The target is an acyl carrier protein from Chloroflexota, possibly a single domain of it.

Target sequence: METIEKLQKILQDVFDDETLVIDEHTSAEDIAEWDSFSHIHLCAAVEKEFGIRMTTEQAIRVKSIQDFLRIIEENHSGTL

Starting nanobody, numbered sequentially along the chain: DVQLVESGGGLVQPGGSLRLSCAASGRTVGDYSTGWFRQAPGKEREFVVAISRSGRTFDAVSLEGRFTISRDNAKNTVYLQINSLRPEDTAVYYCASPREPGFYGPGFIEDLFYWGQGTLVTVSS

This is the structural model for those sequences.
Amino acid sequence: METIEKLQKILQDVFDDETLVIDEHTSAEDIAEWDSFSHIHLCAAVEKEFGIRMTTEQAIRVKSIQDFLRIIEENHSGTL
Amino acid sequence: DVQLVESGGGLVQPGGSLRLSCAASGRTVGDYSTGWFRQAPGKEREFVVAISRSGRTFDAVSLEGRFTISRDNAKNTVYLQINSLRPEDTAVYYCASPREPGFYGPGFIEDLFYWGQGTLVTVSS
Repeated sequence: METIEKLQKILQDVFDDETLVIDEHTSAEDIAEWDSFSHIHLCAAVEKEFGIRMTTEQAIRVKSIQDFLRIIEENHSGTL
Repeated sequence: DVQLVESGGGLVQPGGSLRLSCAASGRTVGDYSTGWFRQAPGKEREFVVAISRSGRTFDAVSLEGRFTISRDNAKNTVYLQINSLRPEDTAVYYCASPREPGFYGPGFIEDLFYWGQGTLVTVSS
């Protein structure tokens, strides 16, 4: 709940759409402005918000919010 | 065939400015996003800044607004203005544009974009 709410705010800012509502299955197919460049920017915003690092391979494999949630959880349990 | 050709690199003093150009052919720059990456010696290629089809810009947070992208649709060209240059900005700068509209992530960054040959920017220390 808290994590996905933070992700929703990040996406709203990145895509300049405060009405955007997400769930764990939300993907680039659901958001027209989500392309390869905005994806890179989105990943960087997630890294900054959650204090994590994503490898390039991890970043380009993210397909949905569920993938972000998984990466964030793995970094909290494994890195801290 | 989509081609991107960068120009405008060179040797500059710290605190100086440069404008890089990316001339496109084989597609209209207004129909796709276009952006810049850079690669310093011994480092991975890193994102710098992009401009979307709608004209929104995205920049790497760590660069703190020193890099400004613009687009001239009449010349089919995208520009990168680099201000307050620092020695750590020394890199080969690459223009990139997505191969496909939207995001269809096939696994490797090299496969997501068309790439230019790069232009070298050297900031003297």

All structures and binding changes here are computed predictions, with nothing measured in the lab.

Round 1 tests Thr34Met in the binder's CDR1, where threonine only grazes target Phe37. The variant behaves as an improved binder in the prediction. Methionine makes equally little contact, but binder Arg56 gains a salt bridge and hydrogen bond to target Asp13 while packing shifts elsewhere, so the effect may be indirect. Met34 enters the working design.

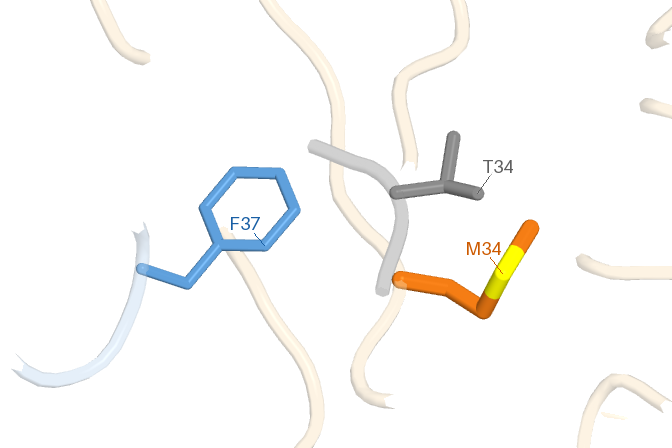
Thr34Met beside target Phe37, with the old side chain gray, the new one orange and target residues blue. Throughout, dashed lines are the polar contacts of just the one model drawn; the discussion ignores those that don't recur across predictions.

Round 2 tests Val29Ile, at a CDR1 position with no persistent target contact. Following this substitution, the binder is predicted to bind about as strongly as before. Isoleucine also stays clear of the target, which probably leaves its extra carbon little to do. Val29 stays.

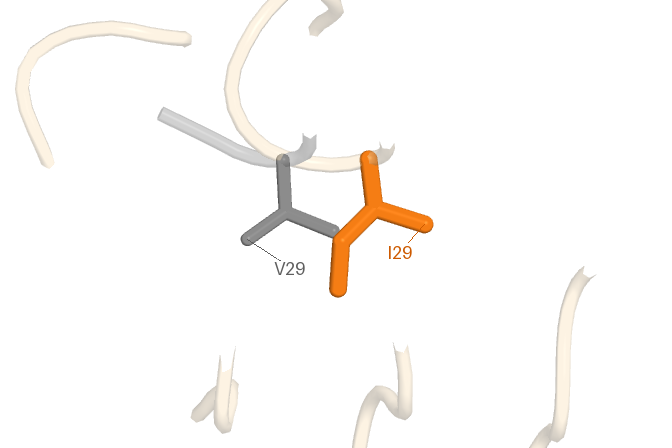
Val29Ile, with no target residue close enough to draw.

Round 3 tests Arg56Lys in CDR2. The arginine forms salt bridges with target Asp13 and Asp16, rests against Asp16 and hydrogen-bonds to the Asp13 backbone. In a word, the predicted effect is neutral. Lysine retains only the backbone bond, suggesting that the salt bridges add little in this setting. Arg56 stays.

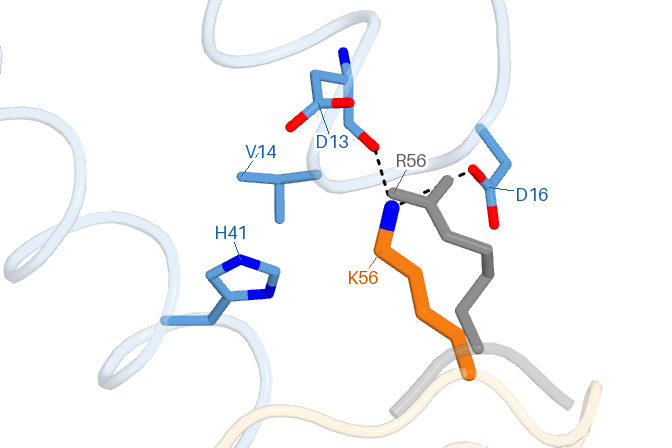
Arg56Lys near target Asp13, Val14, Asp16 and His41.

Round 4 tests Phe113Tyr in CDR3, where the ring lies against target Ser36 and Phe37. The tyrosine form is predicted to perform far worse than the working design. No reliable binding arrangement emerges, perhaps because the added hydroxyl finds neither room nor a polar partner. Phe113 stays.

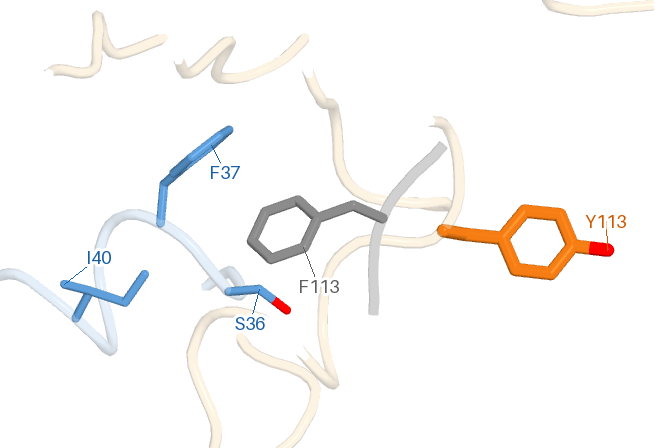
Phe113Tyr laid onto the earlier pose, with target Ser36, Phe37 and Ile40.

Round 5 tests Ala50Tyr in CDR2, where alanine touches only target Phe37. The modelled variant behaves as an improved binder. Tyrosine lies against target Phe37, Ser38 and His41 and hydrogen-bonds to His41. Its ring likely covers helix surface that a methyl group cannot reach. Tyr50 joins the working design.

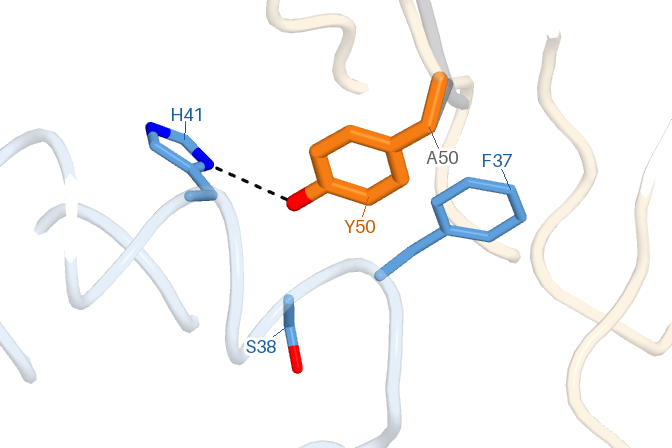
Ala50Tyr with target Phe37, Ser38 and His41.

Round 6 tests Gly102Leu, at a CDR3 glycine with no lasting target contact. Afterward, predicted binding is about as strong as before. Leucine reaches target Trp34 and Ser36, but the added packing may be offset by lost loop flexibility. Gly102 stays.

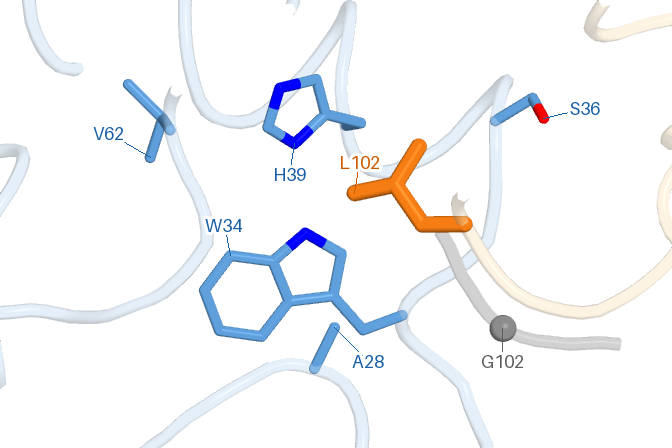
Gly102Leu near target Trp34, Ser36 and His39, with the old binder laid onto the new pose.

Round 7 tests Tyr50Gln, replacing the ring that contacts target Phe37, Ser38 and His41. The predicted verdict is much worse. Glutamine still touches Phe37 and hydrogen-bonds to His41, but loses the packing against Ser38 and His41. The hydrogen bond alone appears insufficient, and Tyr50 stays.

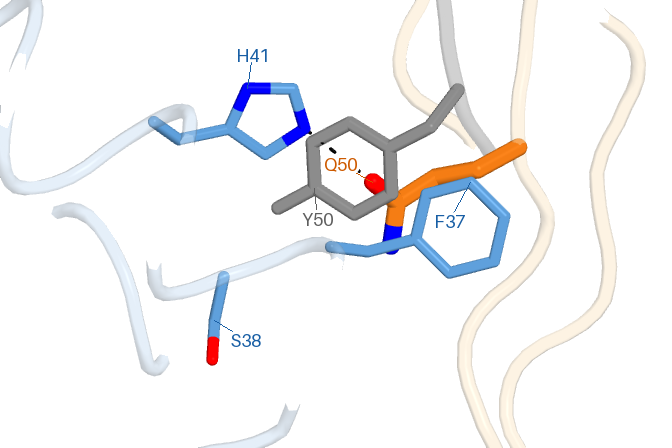
Tyr50Gln with target Phe37, Ser38 and His41.

Round 8 tests Pro98Val in CDR3, where proline rests against target Asp35 and Phe37. The valine form is predicted to perform on a par with the working design. It keeps both contacts and adds target Ser36, while binder Leu112 loses a backbone hydrogen bond to that serine. Proline's rigid ring seems unnecessary, but Pro98 stays.

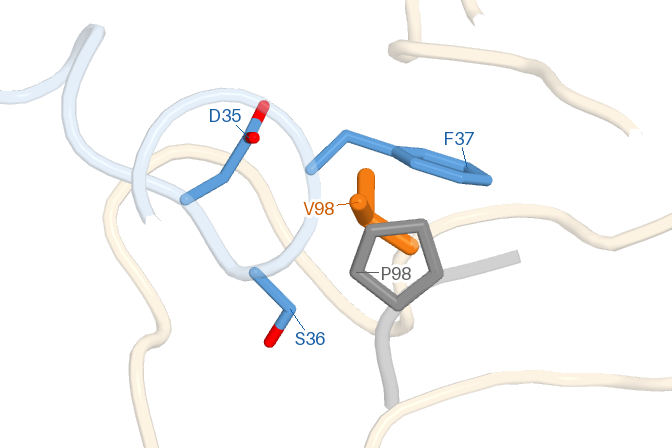
Pro98Val with target Asp35, Ser36 and Phe37.

Round 9 tests Met34Thr, restoring the starting residue where methionine just brushes target Phe37. The computed variant behaves as a binder equivalent to the working design. Threonine's contact is equally faint. Methionine's earlier advantage may matter less with Tyr50 present, though the contacts do not show why. Met34 stays.

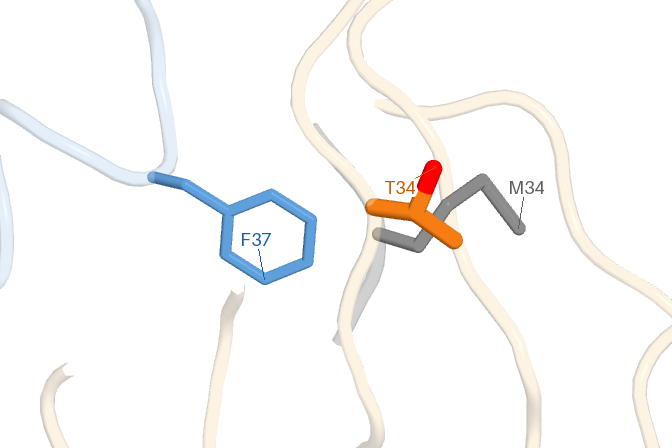
Met34Thr beside target Phe37.

Round 10 tests Ser33Asp in CDR1, where serine hydrogen-bonds to target Asp35 and touches target Phe37. Following this substitution, predicted binding is far weaker. Aspartate gives up both contacts and bonds to target Ser36 instead, and binder Arg53 loses its salt bridge to target Glu33. Repulsion from this acidic target loop is the likely cause. Ser33 stays.

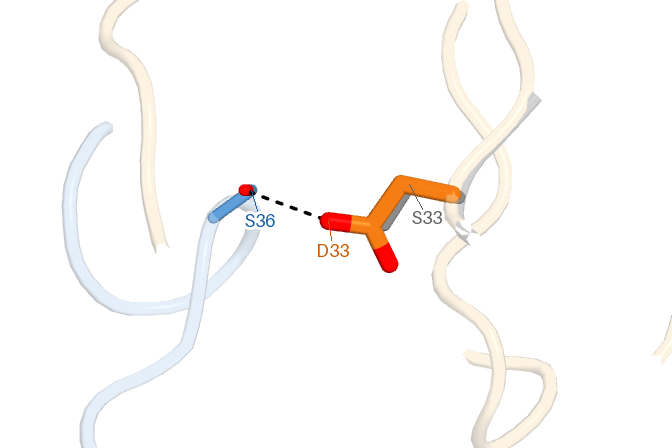
Ser33Asp with target Ser36, the old binder laid onto the new pose.

Round 11 tests Phe103Arg in CDR3, where the ring meets target Trp34, Asp35 and His39. The prediction sums up as neutral. Arginine settles on no target partner, even with an aspartate nearby, so the ring's contacts appear dispensable. Phe103 stays.

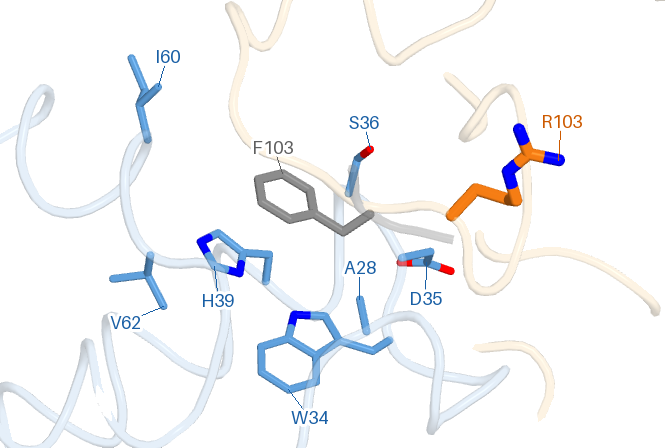
Phe103Arg near target Trp34, Asp35, Ser36 and His39.

Round 12 tests Gly35Ser in CDR1, where glycine makes marginal contact with target Phe37. The serine form performs far worse than the working design in the prediction. It yields no dependable model of the complex. Having no side chain here may be what leaves room for the target's ring. Gly35 stays.

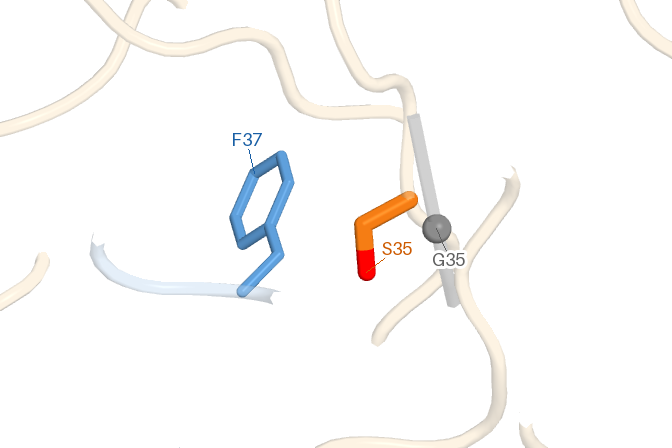
Gly35Ser beside target Phe37.

Round 13 tests Pro98Ser, again at the proline touching target Asp35 and Phe37. The variant is expected to bind much like the working design. Serine keeps only the Asp35 contact, which suggests that this position contributes little to holding Phe37. Pro98 stays.

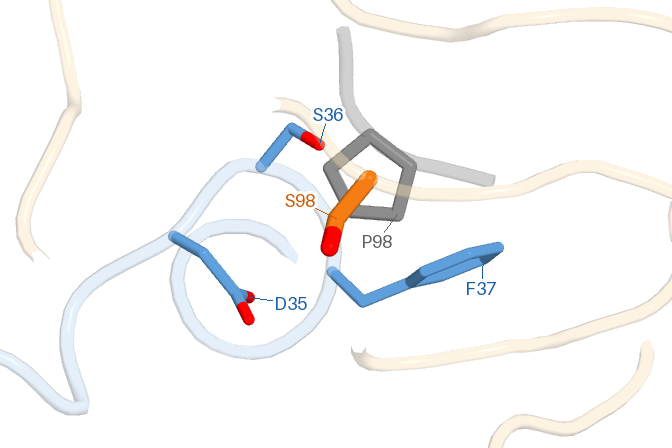
Pro98Ser with target Asp35, Ser36 and Phe37.

Round 14 tests Tyr50Glu, where tyrosine covers target Phe37, Ser38 and His41. After this change, the binder is predicted to bind far more weakly. Like glutamine, glutamate keeps the Phe37 contact and His41 hydrogen bond but loses the broader packing. Since the uncharged amide also fares badly, the missing ring is a likelier explanation than charge. Tyr50 stays.

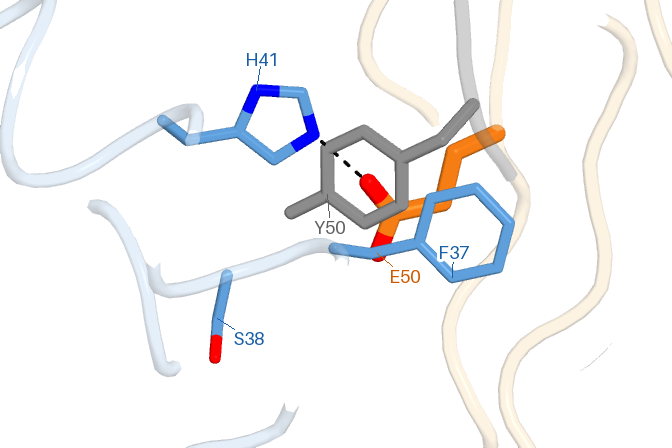
Tyr50Glu with target Phe37, Ser38 and His41.

Round 15 tests Gly35Pro, at the glycine grazing target Phe37. The computed outcome, put briefly, is much worse. Proline presses against Phe37, the binder shifts on the target, and binder Ser33 and Pro98 lose touch with that ring. Together with the serine result, this suggests that even a small side chain crowds the site, although proline may also strain the backbone. Gly35 stays.

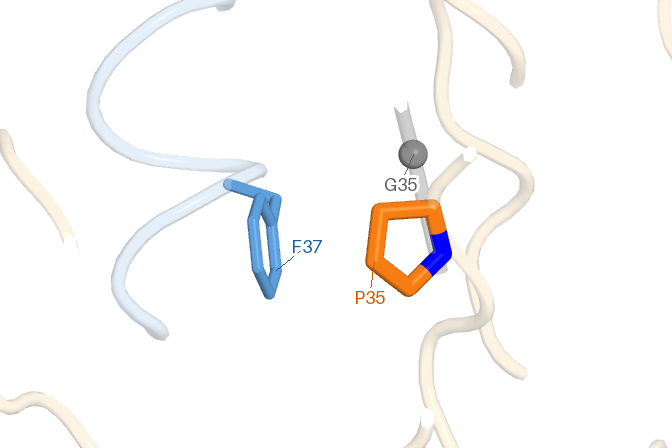
Gly35Pro beside target Phe37.

Round 16 tests Phe58Met in CDR2, where the ring lies on target His41 and Ala44. The methionine form is predicted to perform worse than the working design. It keeps His41 but loses Ala44, probably because a slender, flexible chain covers the helix less well than a flat ring. Phe58 stays.

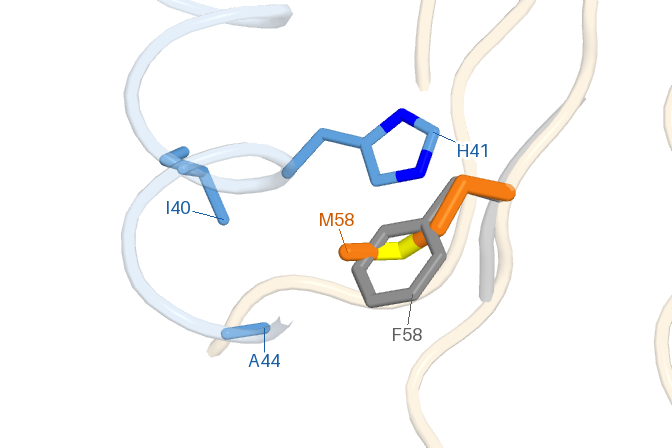
Phe58Met with target Ile40, His41 and Ala44.

Round 17 tests Arg56Lys again, now with Tyr50 present. Arginine forms salt bridges with target Asp13 and Asp16 and rests against Asp16. The variant behaves as an improved binder in the prediction. Lysine keeps the Asp13 salt bridge and Asp16 packing and adds a hydrogen bond to the Asp13 backbone, while binder Ser54 now touches and hydrogen-bonds to Asp16. The same substitution was neutral in round 3, so Tyr50 may seat CDR2 in a way that suits the smaller charged group. Lys56 joins the working design.

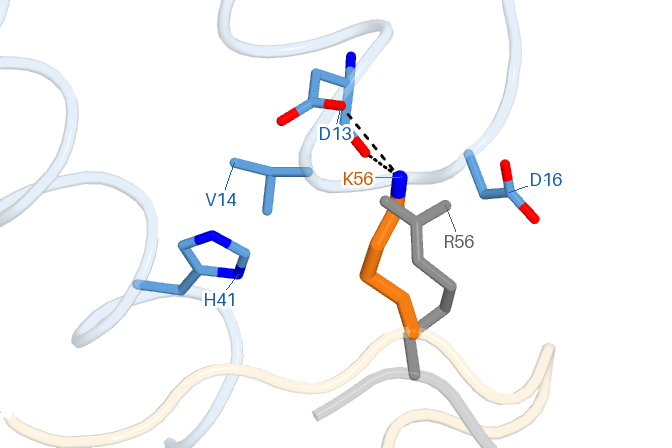
Arg56Lys with target Asp13, Val14, Asp16 and His41.

Round 18 tests Pro98Ala, where proline contacts target Asp35 and Phe37. Following this substitution, predicted binding is about as strong as before. Alanine keeps only Asp35, while binder Pro101 reaches target Ala32 and binder Tyr104 bonds to the backbone of target Ala59. As with valine and serine, the loop seems to accommodate the change. Pro98 stays.

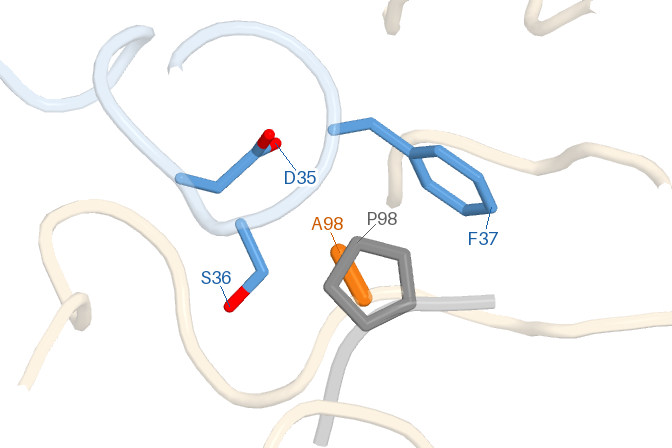
Pro98Ala with target Asp35, Ser36 and Phe37.

The best design overall is Thr34Met + Ala50Tyr + Arg56Lys, with a confidently modelled interface and far better predicted binding than the start.

Final sequence: DVQLVESGGGLVQPGGSLRLSCAASGRTVGDYSMGWFRQAPGKEREFVVYISRSGKTFDAVSLEGRFTISRDNAKNTVYLQINSLRPEDTAVYYCASPREPGFYGPGFIEDLFYWGQGTLVTVSS

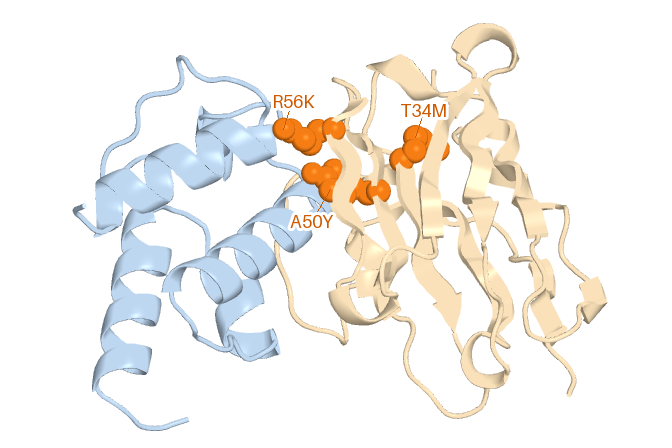
The final complex, with the target pale blue, the binder pale orange and the side chains that differ from the start as orange spheres.

The predictions favor a binder that encloses target Phe37 and covers its helix with aromatic rings. On the binder, that means tyrosine at 50 for both packing and a hydrogen bond to target His41, phenylalanine at 58 and 113, and glycine at 35, apparently to leave room. The framework's Phe37 and Phe47 also contact the target's ring but are not varied. For the target's acidic residues, the predictions favor a small hydrogen-bond donor at binder position 33, facing Asp35, and a positive side chain at 56, facing Asp13 and Asp16, preferably lysine once Tyr50 is present.

They disfavor aspartate at binder position 33, serine or proline at 35, flexible chains in place of the rings at 50 and 58, and an added hydroxyl at 113. Binder positions 29, 98, 102 and 103 tolerate the substitutions tried without predicted gain, as does 34 once Tyr50 is in place.